A flat, greasy patch is easy to cover but hard to cover specifically, and a charged patch punishes any partner that brings the wrong sign. This site is both at once. An exposed strand edge offers backbone hydrogen bonds, tryptophans, prolines and a methionine form nonpolar ground beside it, and acidic and basic side chains are scattered between them. A binder has to satisfy all three features with one continuous surface.

The target is a bacterial MbtH family protein, a small protein of the kind best known for assisting the enzymes that build nonribosomal peptides. The binder is a 93-residue minibinder. Nothing here was measured in a laboratory: the structures and the binding effects are all computational predictions.

Target sequence: MENTDTGEGVEDAYFVVVNDEEQHSIWAAGRPVPDGWRTVGEARDKAACLAYIEEHWTDMRPKSVRDALAASGGHHA

Starting binder sequence: SALLNLLKSLGGVKRVEFRGKKEPGEYYRLVVFFDEDENLSEEDALSIPFDKVESREEAIEFIKYTIEFLKKQAKKIIVYDPDGNEYTAVFEN

Computed backbone of the complex, before any changes:
Amino acid sequence: MENTDTGEGVEDAYFVVVNDEEQHSIWAAGRPVPDGWRTVGEARDKAACLAYIEEHWTDMRPKSVRDALAASGGHHA
Amino acid sequence: SALLNLLKSLGGVKRVEFRGKKEPGEYYRLVVFFDEDENLSEEDALSIPFDKVESREEAIEFIKYTIEFLKKQAKKIIVYDPDGNEYTAVFEN
């Protein structure tokens, strides 16, 4: 069920989108979501999207990197 | 800068440009374009915030890991770093 009411609140409305690496982003409503990303929740204003990301994206390293570092004991550059 | 050198060193990078300081944004972010349509604006792209980082070293590490993942799909990434500088990296993917 794609947005049957896409005309409402589309101006300055954004989604939070997330990829399989658990990275988060803002995405303007009304454009197709990029391959590999999916929406979380409903469209909201930019500030609300940023607040969601601040609360839910707590480790900003990509998941694959976190998993690799855990296996190697925290490799340093 | 260390960030400019990092971006130039990434595999698959066609070019990197330092674009100077910009008006302060609301947050530090990576802006990711998956299309080469030159008429797309930042509002048409992914905007990945990284304000949560606590140091320049953390910011650079975040940028490196995130871009290494995204460069497989991205055509262009604009970096707004902690100092308010803007860099543009264009990829060959």

In the starting model, the binder's strand 3 runs along the target's edge, where Ser47 makes backbone hydrogen bonds to the target's Ser25 and Ile26. Next to it, binder Leu46 covers the target's Ser25, Trp27, Pro34 and Trp37. Binder Pro49 sits against target Leu50 and Ile53, and the binder's helix 2 contributes Phe62, Tyr65, Thr66, Phe69 and Leu70. This is the first baseline.

### Variant 1: E26K/F69R

One edit is in a binder loop and the other is on helix 2. Predicted binding is essentially unchanged, so the baseline stays. Glu26 has only a faint contact with the target's Lys46, and Lys26 has no steady one. Phe69 lies against the target's Asn19 and Glu21, while Arg69 keeps Glu21 and adds a salt bridge to it. A plausible reading is that the new charge pairing makes up for the lost aromatic surface.

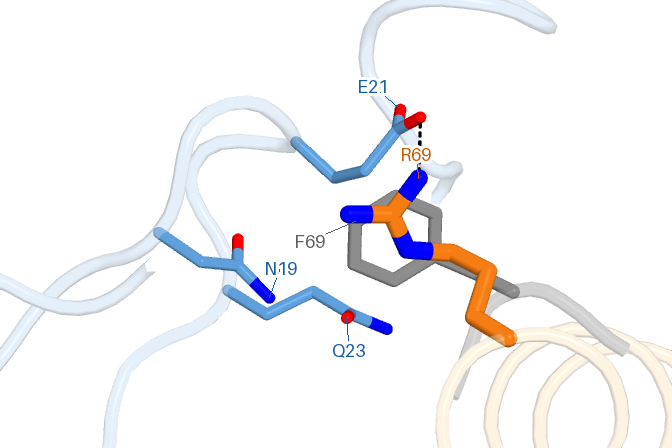
Close-up of F69R, with the old side chain in gray, the new one in orange and the target's Asn19, Glu21 and Gln23 in blue. The close-ups each come from a single predicted structure, whose polar contacts are dashed; the discussion ignores those that don't recur across predictions.

### Variant 2: V53A/I60E/Y65K/T88I

These edits touch a loop, helix 2 twice, and strand 5. The variant ranks far lower than the baseline, which is kept. Only position 65 has a steady target contact to change: Tyr65 covers the target's Pro62 and Val65, and Lys65 holds only Pro62. Elsewhere, binder Phe62 loses the target's Trp57. Lysine probably suits this nonpolar spot less well than tyrosine, but the contacts don't explain so large a drop.

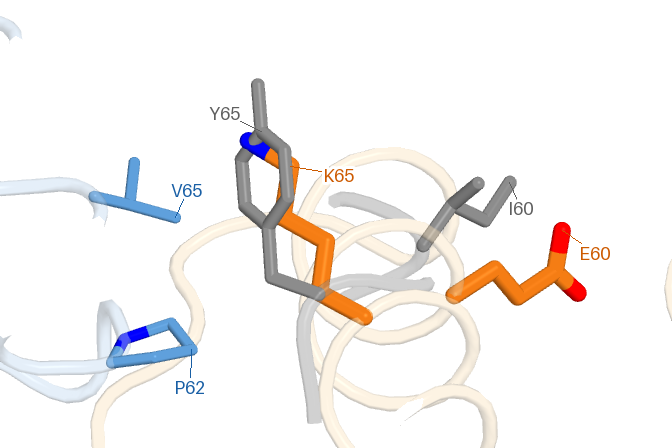
Close-up of Y65K and I60E near the target's Pro62 and Val65.

### Variant 3: E43K/L70E

Here a loop residue and a helix 2 residue change together. Predicted affinity decreases sharply, and the baseline stands. Glu43 lies only lightly against the target's Tyr14 and Ala28; Lys43 rests on Ala28 and gains a backbone hydrogen bond to Arg31. At the other site, Leu70 covers the target's Trp37, and Glu70 has no steady contact. A charged group is likely a poor replacement for leucine beside tryptophan, though the pair can't be separated.

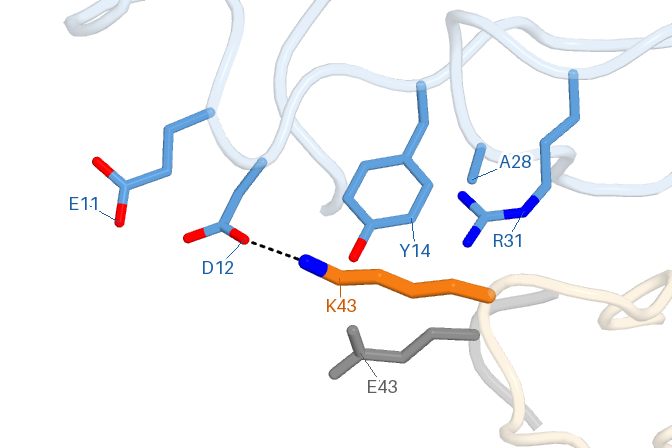
Close-up of E43K, with the target's Glu11, Asp12, Tyr14, Ala28 and Arg31.

### Variant 4: Y27W/P49A/Y65K/Q73E

The edits fall in a loop, on strand 3 and at two helix 2 positions. Together they are computed to be strongly unfavorable, and none is carried forward. Binder Tyr27 rests on the target's Leu50, a contact its tryptophan replacement doesn't keep. Pro49 covers the target's Leu50 and Ile53, whereas Ala49 only grazes Trp57 and Met60. Lys65 again gives up the target's Val65, and position 73 stays at the margin near Asp35. Lost nonpolar coverage is the likeliest common thread, with alanine simply smaller than proline.

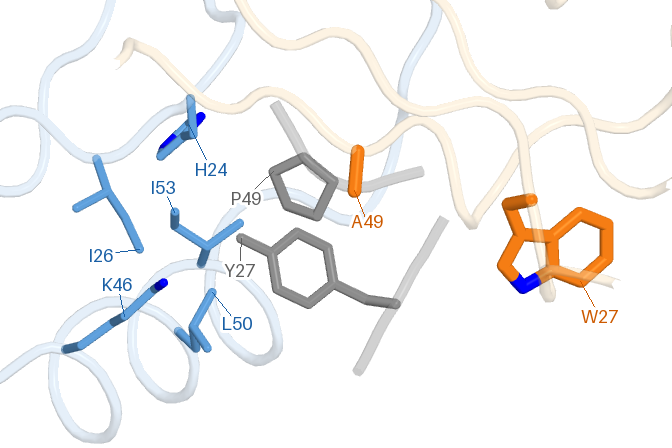
Close-up of P49A and Y27W, with the target's His24, Ile26, Lys46, Leu50 and Ile53.

### Variant 5: D35G/E43F

Both edits are in binder loops. The variant ranks far below the baseline, which remains in place. Asp35 has no steady target contact before or after the change. Glu43 has a light one with the target's Tyr14 and Ala28, and Phe43 has none. The whole binding pose also moves, and binder Phe62 comes away from the target's Trp57. These contacts are too slight to explain the result on their own.

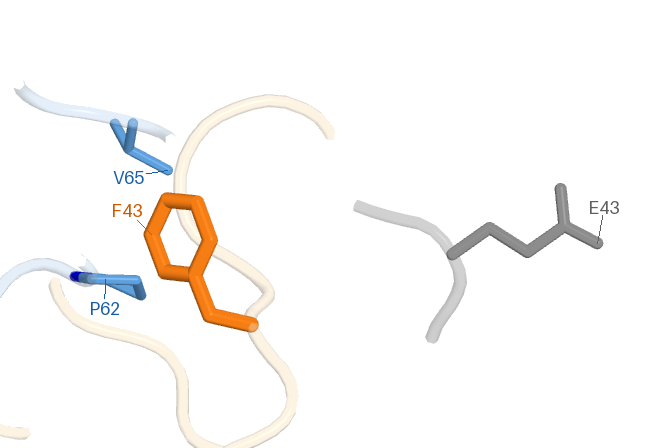
Close-up of E43F, with the old binder laid onto the new pose near the target's Pro62 and Val65.

### Variant 6: E43D/F69M

The same loop position changes again, this time along with helix 2 position 69. Predicted binding is improved, and both edits are carried into a new baseline. Asp43 hydrogen bonds to the target's Tyr14 and forms a salt bridge with Lys46, where Glu43 had only faint contacts. Met69 touches its surroundings more lightly than Phe69 did. The gain plausibly comes from the acid pairing with a lysine, but F69M is not tested alone. Binder Asp35 also now pairs with the target's Arg31, while binder Asp51 sits close to Glu54, a like charge.

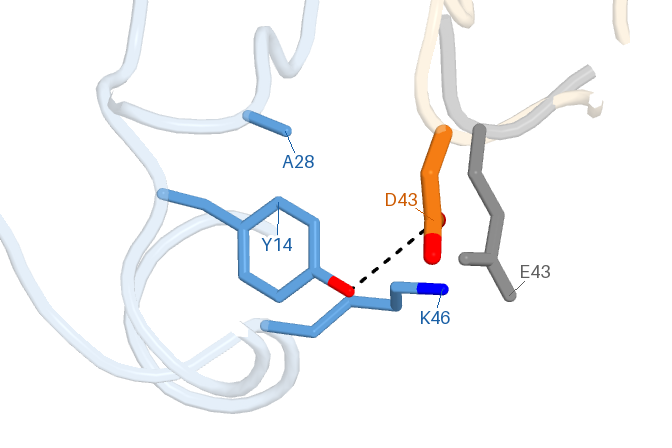
Close-up of E43D, with the target's Tyr14, Ala28 and Lys46.

### Variant 7: D43Q/L46I

This pair alters the new loop aspartate and a strand 3 leucine. Predicted affinity decreases by a large margin, and the baseline is unchanged. In the baseline, Asp43 holds the target's Tyr14 and Lys46, and Leu46 covers Ser25, Trp27, Pro34 and Trp37. The variant gives no reliable pose, so its new contacts can't be read. Glutamine has no charge to offer the target's lysine, which may be part of the problem.

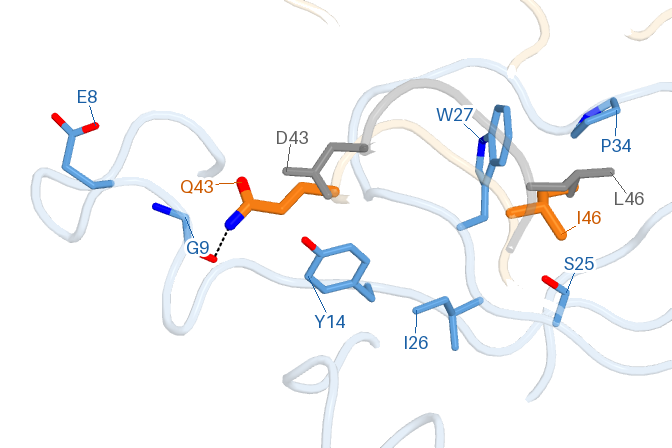
Close-up of L46I and D43Q, with the target's Glu8, Gly9, Tyr14, Ser25, Ile26, Trp27 and Pro34.

### Variant 8: D44L/F62I

One loop residue and one helix 2 residue change. The combination is computed to be highly unfavorable and is dropped. Asp44 forms a salt bridge with the target's Arg31, and Phe62 lies against Trp57 and Met60. The model can't place this variant with confidence. Leucine can't replace the charge pairing with arginine, a likely cost, although F62I may contribute too.

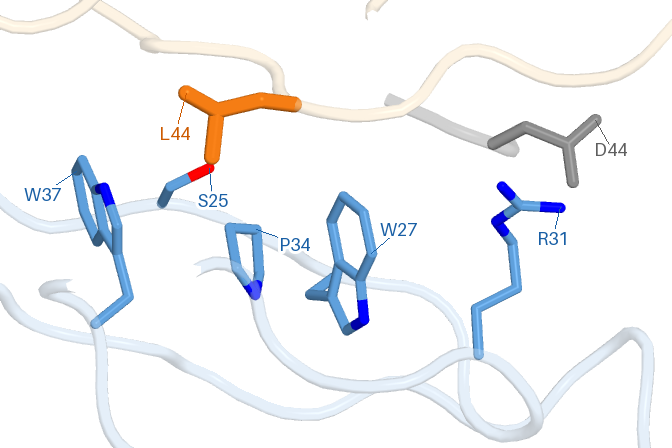
Close-up of D44L, with the variant laid onto the earlier design's pose near the target's Ser25, Trp27, Arg31, Pro34 and Trp37.

### Variant 9: K52G/Y65R

The edits sit in the loop after strand 3 and on helix 2. The variant ranks much lower, so the baseline persists. The side chain of Lys52 hydrogen bonds to the target's backbone at Glu54 and Trp57; Gly52 has no side chain to do so and merely brushes Arg61. Arg65 keeps Tyr65's hydrogen bond to the target's Ser64 but loses contact with Glu21 and Pro62. The pose shifts as well, and several strand and loop contacts disappear with it, including binder Asp44's salt bridge to the target's Arg31.

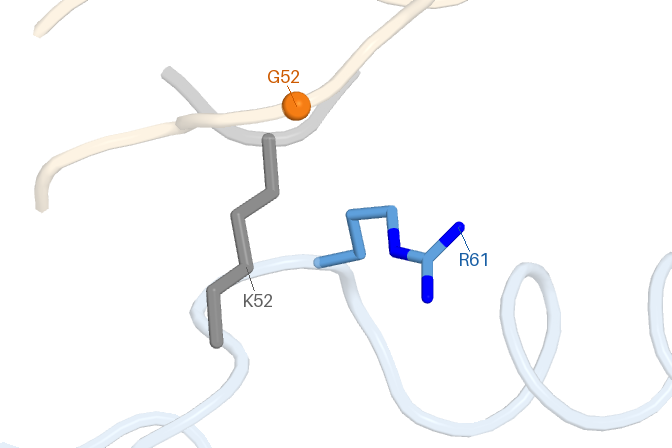
Close-up of K52G, with the old binder laid onto the new pose near the target's Arg61.

### Variant 10: L46Q/Q73R

Strand 3 position 46 changes again, now with a residue near the end of helix 2. Predicted binding is greatly reduced, and neither edit is kept. Leu46 has broad contact with the target's Ser25, Trp27, Pro34 and Trp37, while Gln73 makes only slight contact with Asp35. No trustworthy pose emerges for the variant. Placing a polar side chain among tryptophans and a proline is the more likely cause, but this pair can't prove it.

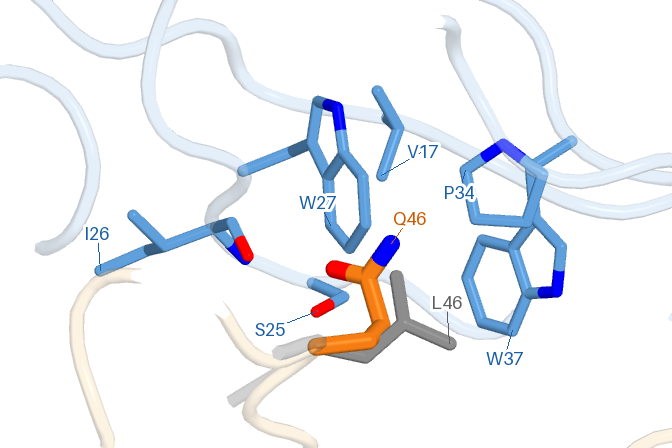
Close-up of L46Q, with the variant laid onto the earlier design's pose near the target's Val17, Ser25, Ile26, Trp27, Pro34 and Trp37.

### Variant 11: S47E/K52N/Y65W/M69I

Four interface positions change, on strand 3, in the following loop and on helix 2. Predicted affinity holds about level, so the baseline stays as it is. Glu47 keeps both backbone hydrogen bonds and adds a salt bridge to the target's Lys46, although binder Asp43 loses its own. Asn52 gives up Lys52's hydrogen bonds to the target's backbone. Trp65 trades Tyr65's hydrogen bonds for contact with the target's Arg61, Pro62 and Val65, and Ile69 settles against Glu21 and Pro62. Gains and losses seem to balance.

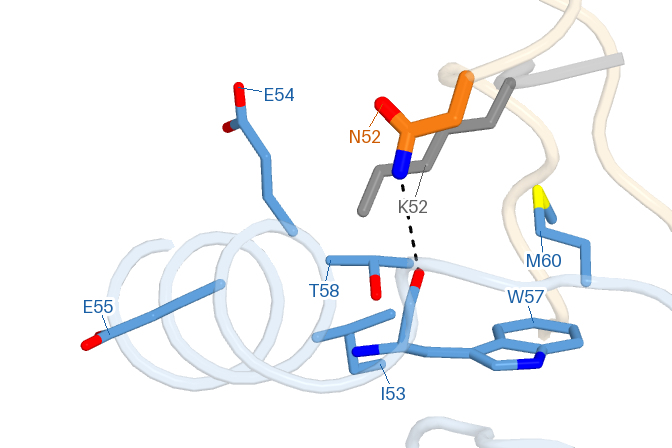
Close-up of K52N, with the target's Ile53, Glu54, Glu55, Trp57, Thr58 and Met60.

### Variant 12: K52R/Y65K

The loop lysine becomes arginine and the helix 2 tyrosine becomes lysine. The pair is computed to be very unfavorable, and the baseline is retained. Arg52 reaches the target's Thr58 and Met60 but loses Lys52's hydrogen bonds to the backbone of Glu54 and Trp57. Lys65 keeps Pro62 and drops the hydrogen bonds to Glu21 and Ser64. Equal charge evidently doesn't make arginine equivalent to lysine here, though the two edits' shares are unknown.

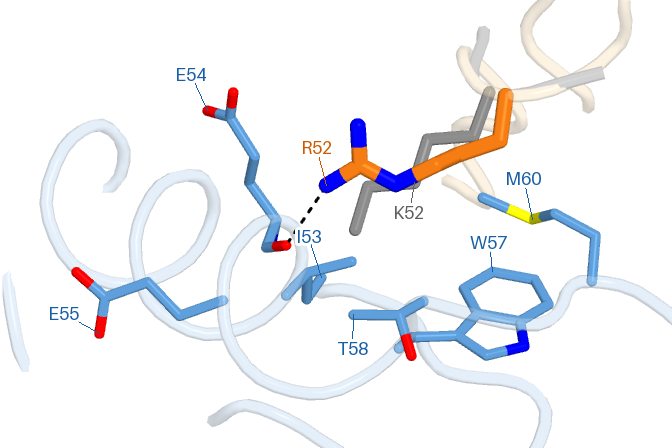
Close-up of K52R, with the target's Ile53, Glu54, Glu55, Trp57, Thr58 and Met60.

### Variant 13: D35L/D43V/Y65L/L70S

Two loop aspartates and two helix 2 residues are replaced. The variant ranks lower than the baseline, which is kept. Leu35 and Val43 can't form the salt bridges that Asp35 and Asp43 make with the target's Arg31 and Lys46. Leu65 stays on Pro62 but lacks Tyr65's hydrogen bonds, and Ser70 loses a light contact with Trp37. The lost charge pairs are a reasonable explanation, shared among four edits.

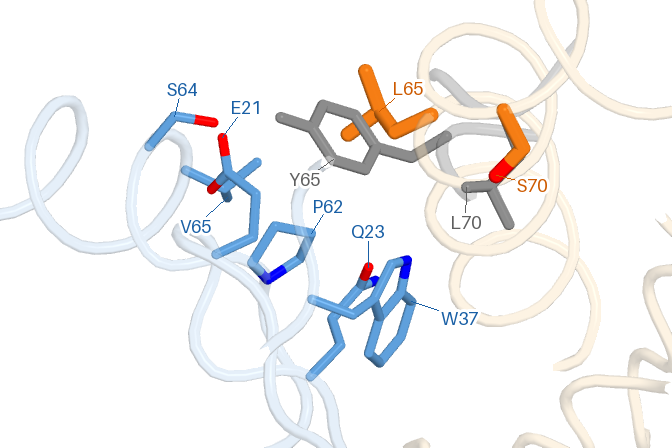
Close-up of Y65L and L70S, with the target's Glu21, Gln23, Trp37, Pro62, Ser64 and Val65.

### Variant 14: D44F/L46R/S47D/M69Y

Three neighboring positions change along with helix 2 position 69. Predicted binding falls steeply, and nothing is carried forward. The baseline has Asp44 paired with the target's Arg31, Leu46 over the tryptophans, and Ser47 bonded through its backbone to Ser25 and Ile26. With no dependable pose, the variant's contacts are unknown. Arg46 would bring charge to nonpolar ground and Phe44 would remove an ion pair, so either could plausibly hurt.

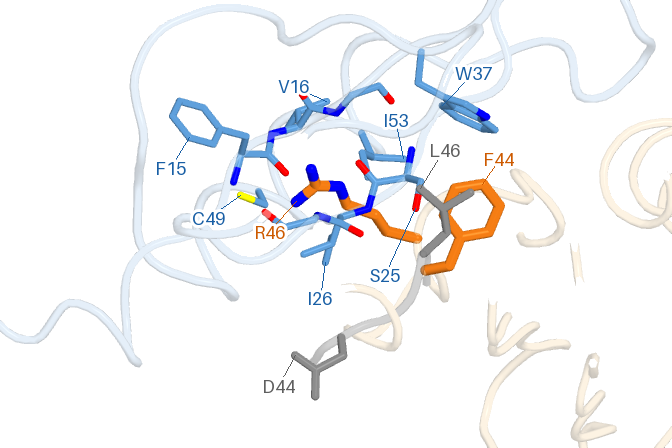
Close-up of L46R and D44F, with the variant laid onto the earlier design's pose near the target's Phe15, Val16, Val17, Ser25, Ile26, Trp27, Trp37, Cys49 and Ile53.

### Variant 15: P49L/F62E/Y65K/T66S

One strand 3 residue and three on helix 2 change. Predicted affinity decreases markedly, leaving the baseline in place. Before the edits, Pro49 meets the target's Ile53, Phe62 covers Trp57 and Met60, Tyr65 reaches Glu21, Pro62 and Ser64, and Thr66 hydrogen bonds to Gln23. Afterward, no pose is predicted with confidence. Glutamate in place of phenylalanine beside tryptophan and methionine is a likely liability, but not an isolated one.

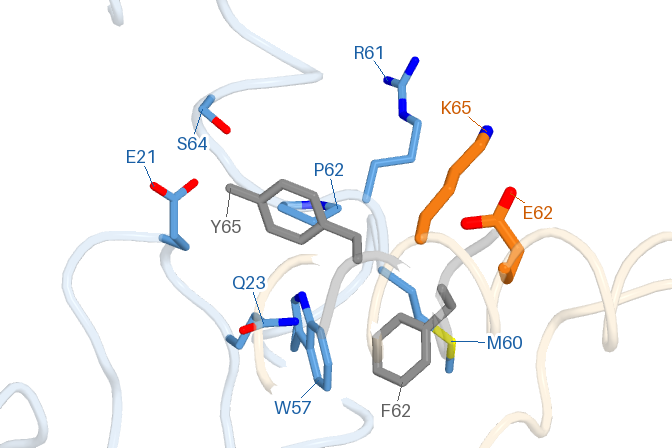
Close-up of Y65K and F62E, with the target's Glu21, Gln23, Trp57, Met60, Arg61, Pro62 and Ser64.

### Variant 16: S47E/F62L

One edit is on the strand and the other is on helix 2. The variant ranks higher, and both edits enter the new baseline. Glu47 forms a salt bridge with the target's Lys46 and keeps the backbone pairing with Ile26, though not the bond to Ser25. Leu62 swaps Phe62's contact with Trp57 for one with Pro62 and stays on Met60. Meanwhile, binder Phe50 moves onto Trp57 and Met60. The opposite charges at Glu47 and Lys46 probably help, but F62L may share the credit.

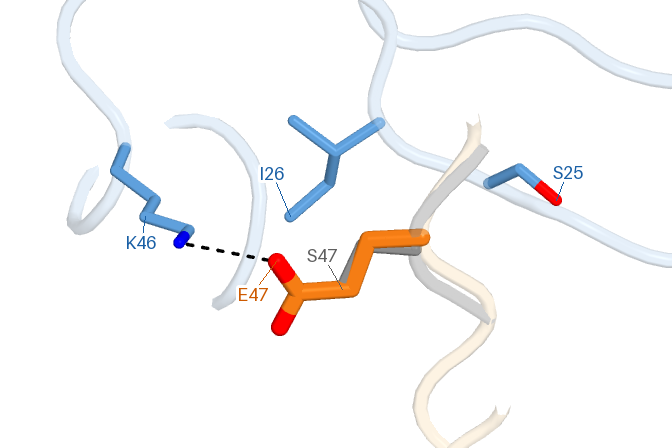
Close-up of S47E, with the target's Ser25, Ile26 and Lys46.

### Variant 17: D51P/K52N/Y65W/M69I

Two adjacent loop residues and two helix 2 residues change. Predicted binding is improved, and all four edits are kept. Pro51 rests on the target's Ile53 and Glu54, where Asp51 had only a slight contact. Asn52 retains side-chain hydrogen bonds to the backbone of Glu54 and Trp57. Trp65 covers Arg61, Pro62 and Val65, and Ile69 adds Glu21 and Pro62. Wider nonpolar coverage is a fair inference, and removing an acid near Glu54 may also help. K52N, Y65W and M69I also appeared in variant 11, but the background differs, so D51P can't be given the credit alone.

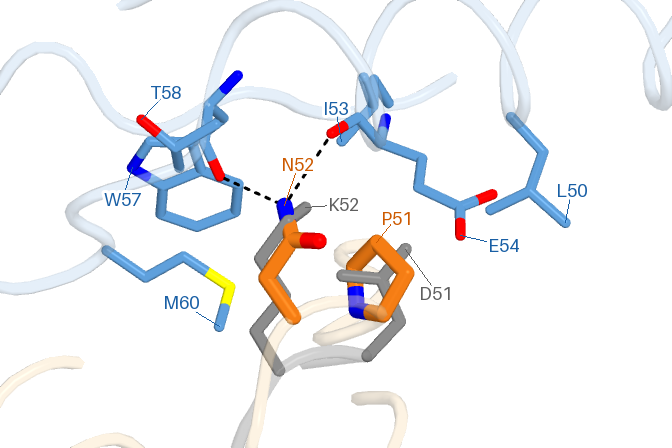
Close-up of K52N and D51P, with the target's Leu50, Ile53, Glu54, Trp57, Thr58 and Met60.

### The final design

Variant 17 is the overall best, and it ranks far higher than the starting design. It carries E43D, S47E, D51P, K52N, F62L, Y65W and F69I, the last reached by way of methionine.

Final binder sequence: SALLNLLKSLGGVKRVEFRGKKEPGEYYRLVVFFDEDENLSEDDALEIPFPNVESREEAIELIKWTIEILKKQAKKIIVYDPDGNEYTAVFEN

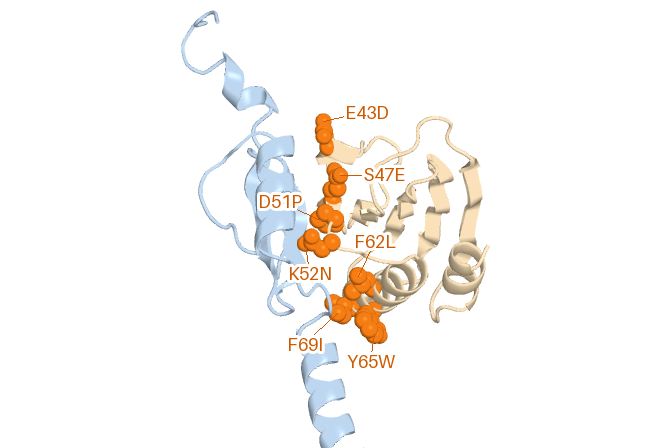
The whole final complex, with the target in pale blue, the binder in pale orange and the side chains that differ from the start as orange spheres.

### What this target wants from a binder

The predictions favor a nonpolar core with acids placed around it. At binder position 46, leucine faces the target's Ser25, Trp27 and Trp37; isoleucine, glutamine and arginine all appear in variants that rank far lower. Proline at 49 meets Leu50 and Ile53, and the variants with alanine or leucine there also fare badly. Position 62 accepts phenylalanine or leucine, while the isoleucine and glutamate variants drop sharply.

Acids suit the basic spots. Aspartate at 43 reaches Tyr14, aspartate at 44 pairs with Arg31, and glutamate at 47 pairs with Lys46. Near the target's Glu54, proline at 51 looks a safer choice than another acid.

Position 52 favors a side chain that can hydrogen bond to the target's backbone: lysine and asparagine both appear in good designs, while the glycine and arginine variants do poorly. Position 65 favors a broad aromatic, tyrosine or tryptophan. Every variant with lysine or arginine there ranks far lower. Position 69 is more forgiving, and position 70 is best left as leucine, since the glutamate and serine variants both lose ground.

Most of these edits were tested in groups, so each preference is a lead to test one edit at a time, not a settled rule.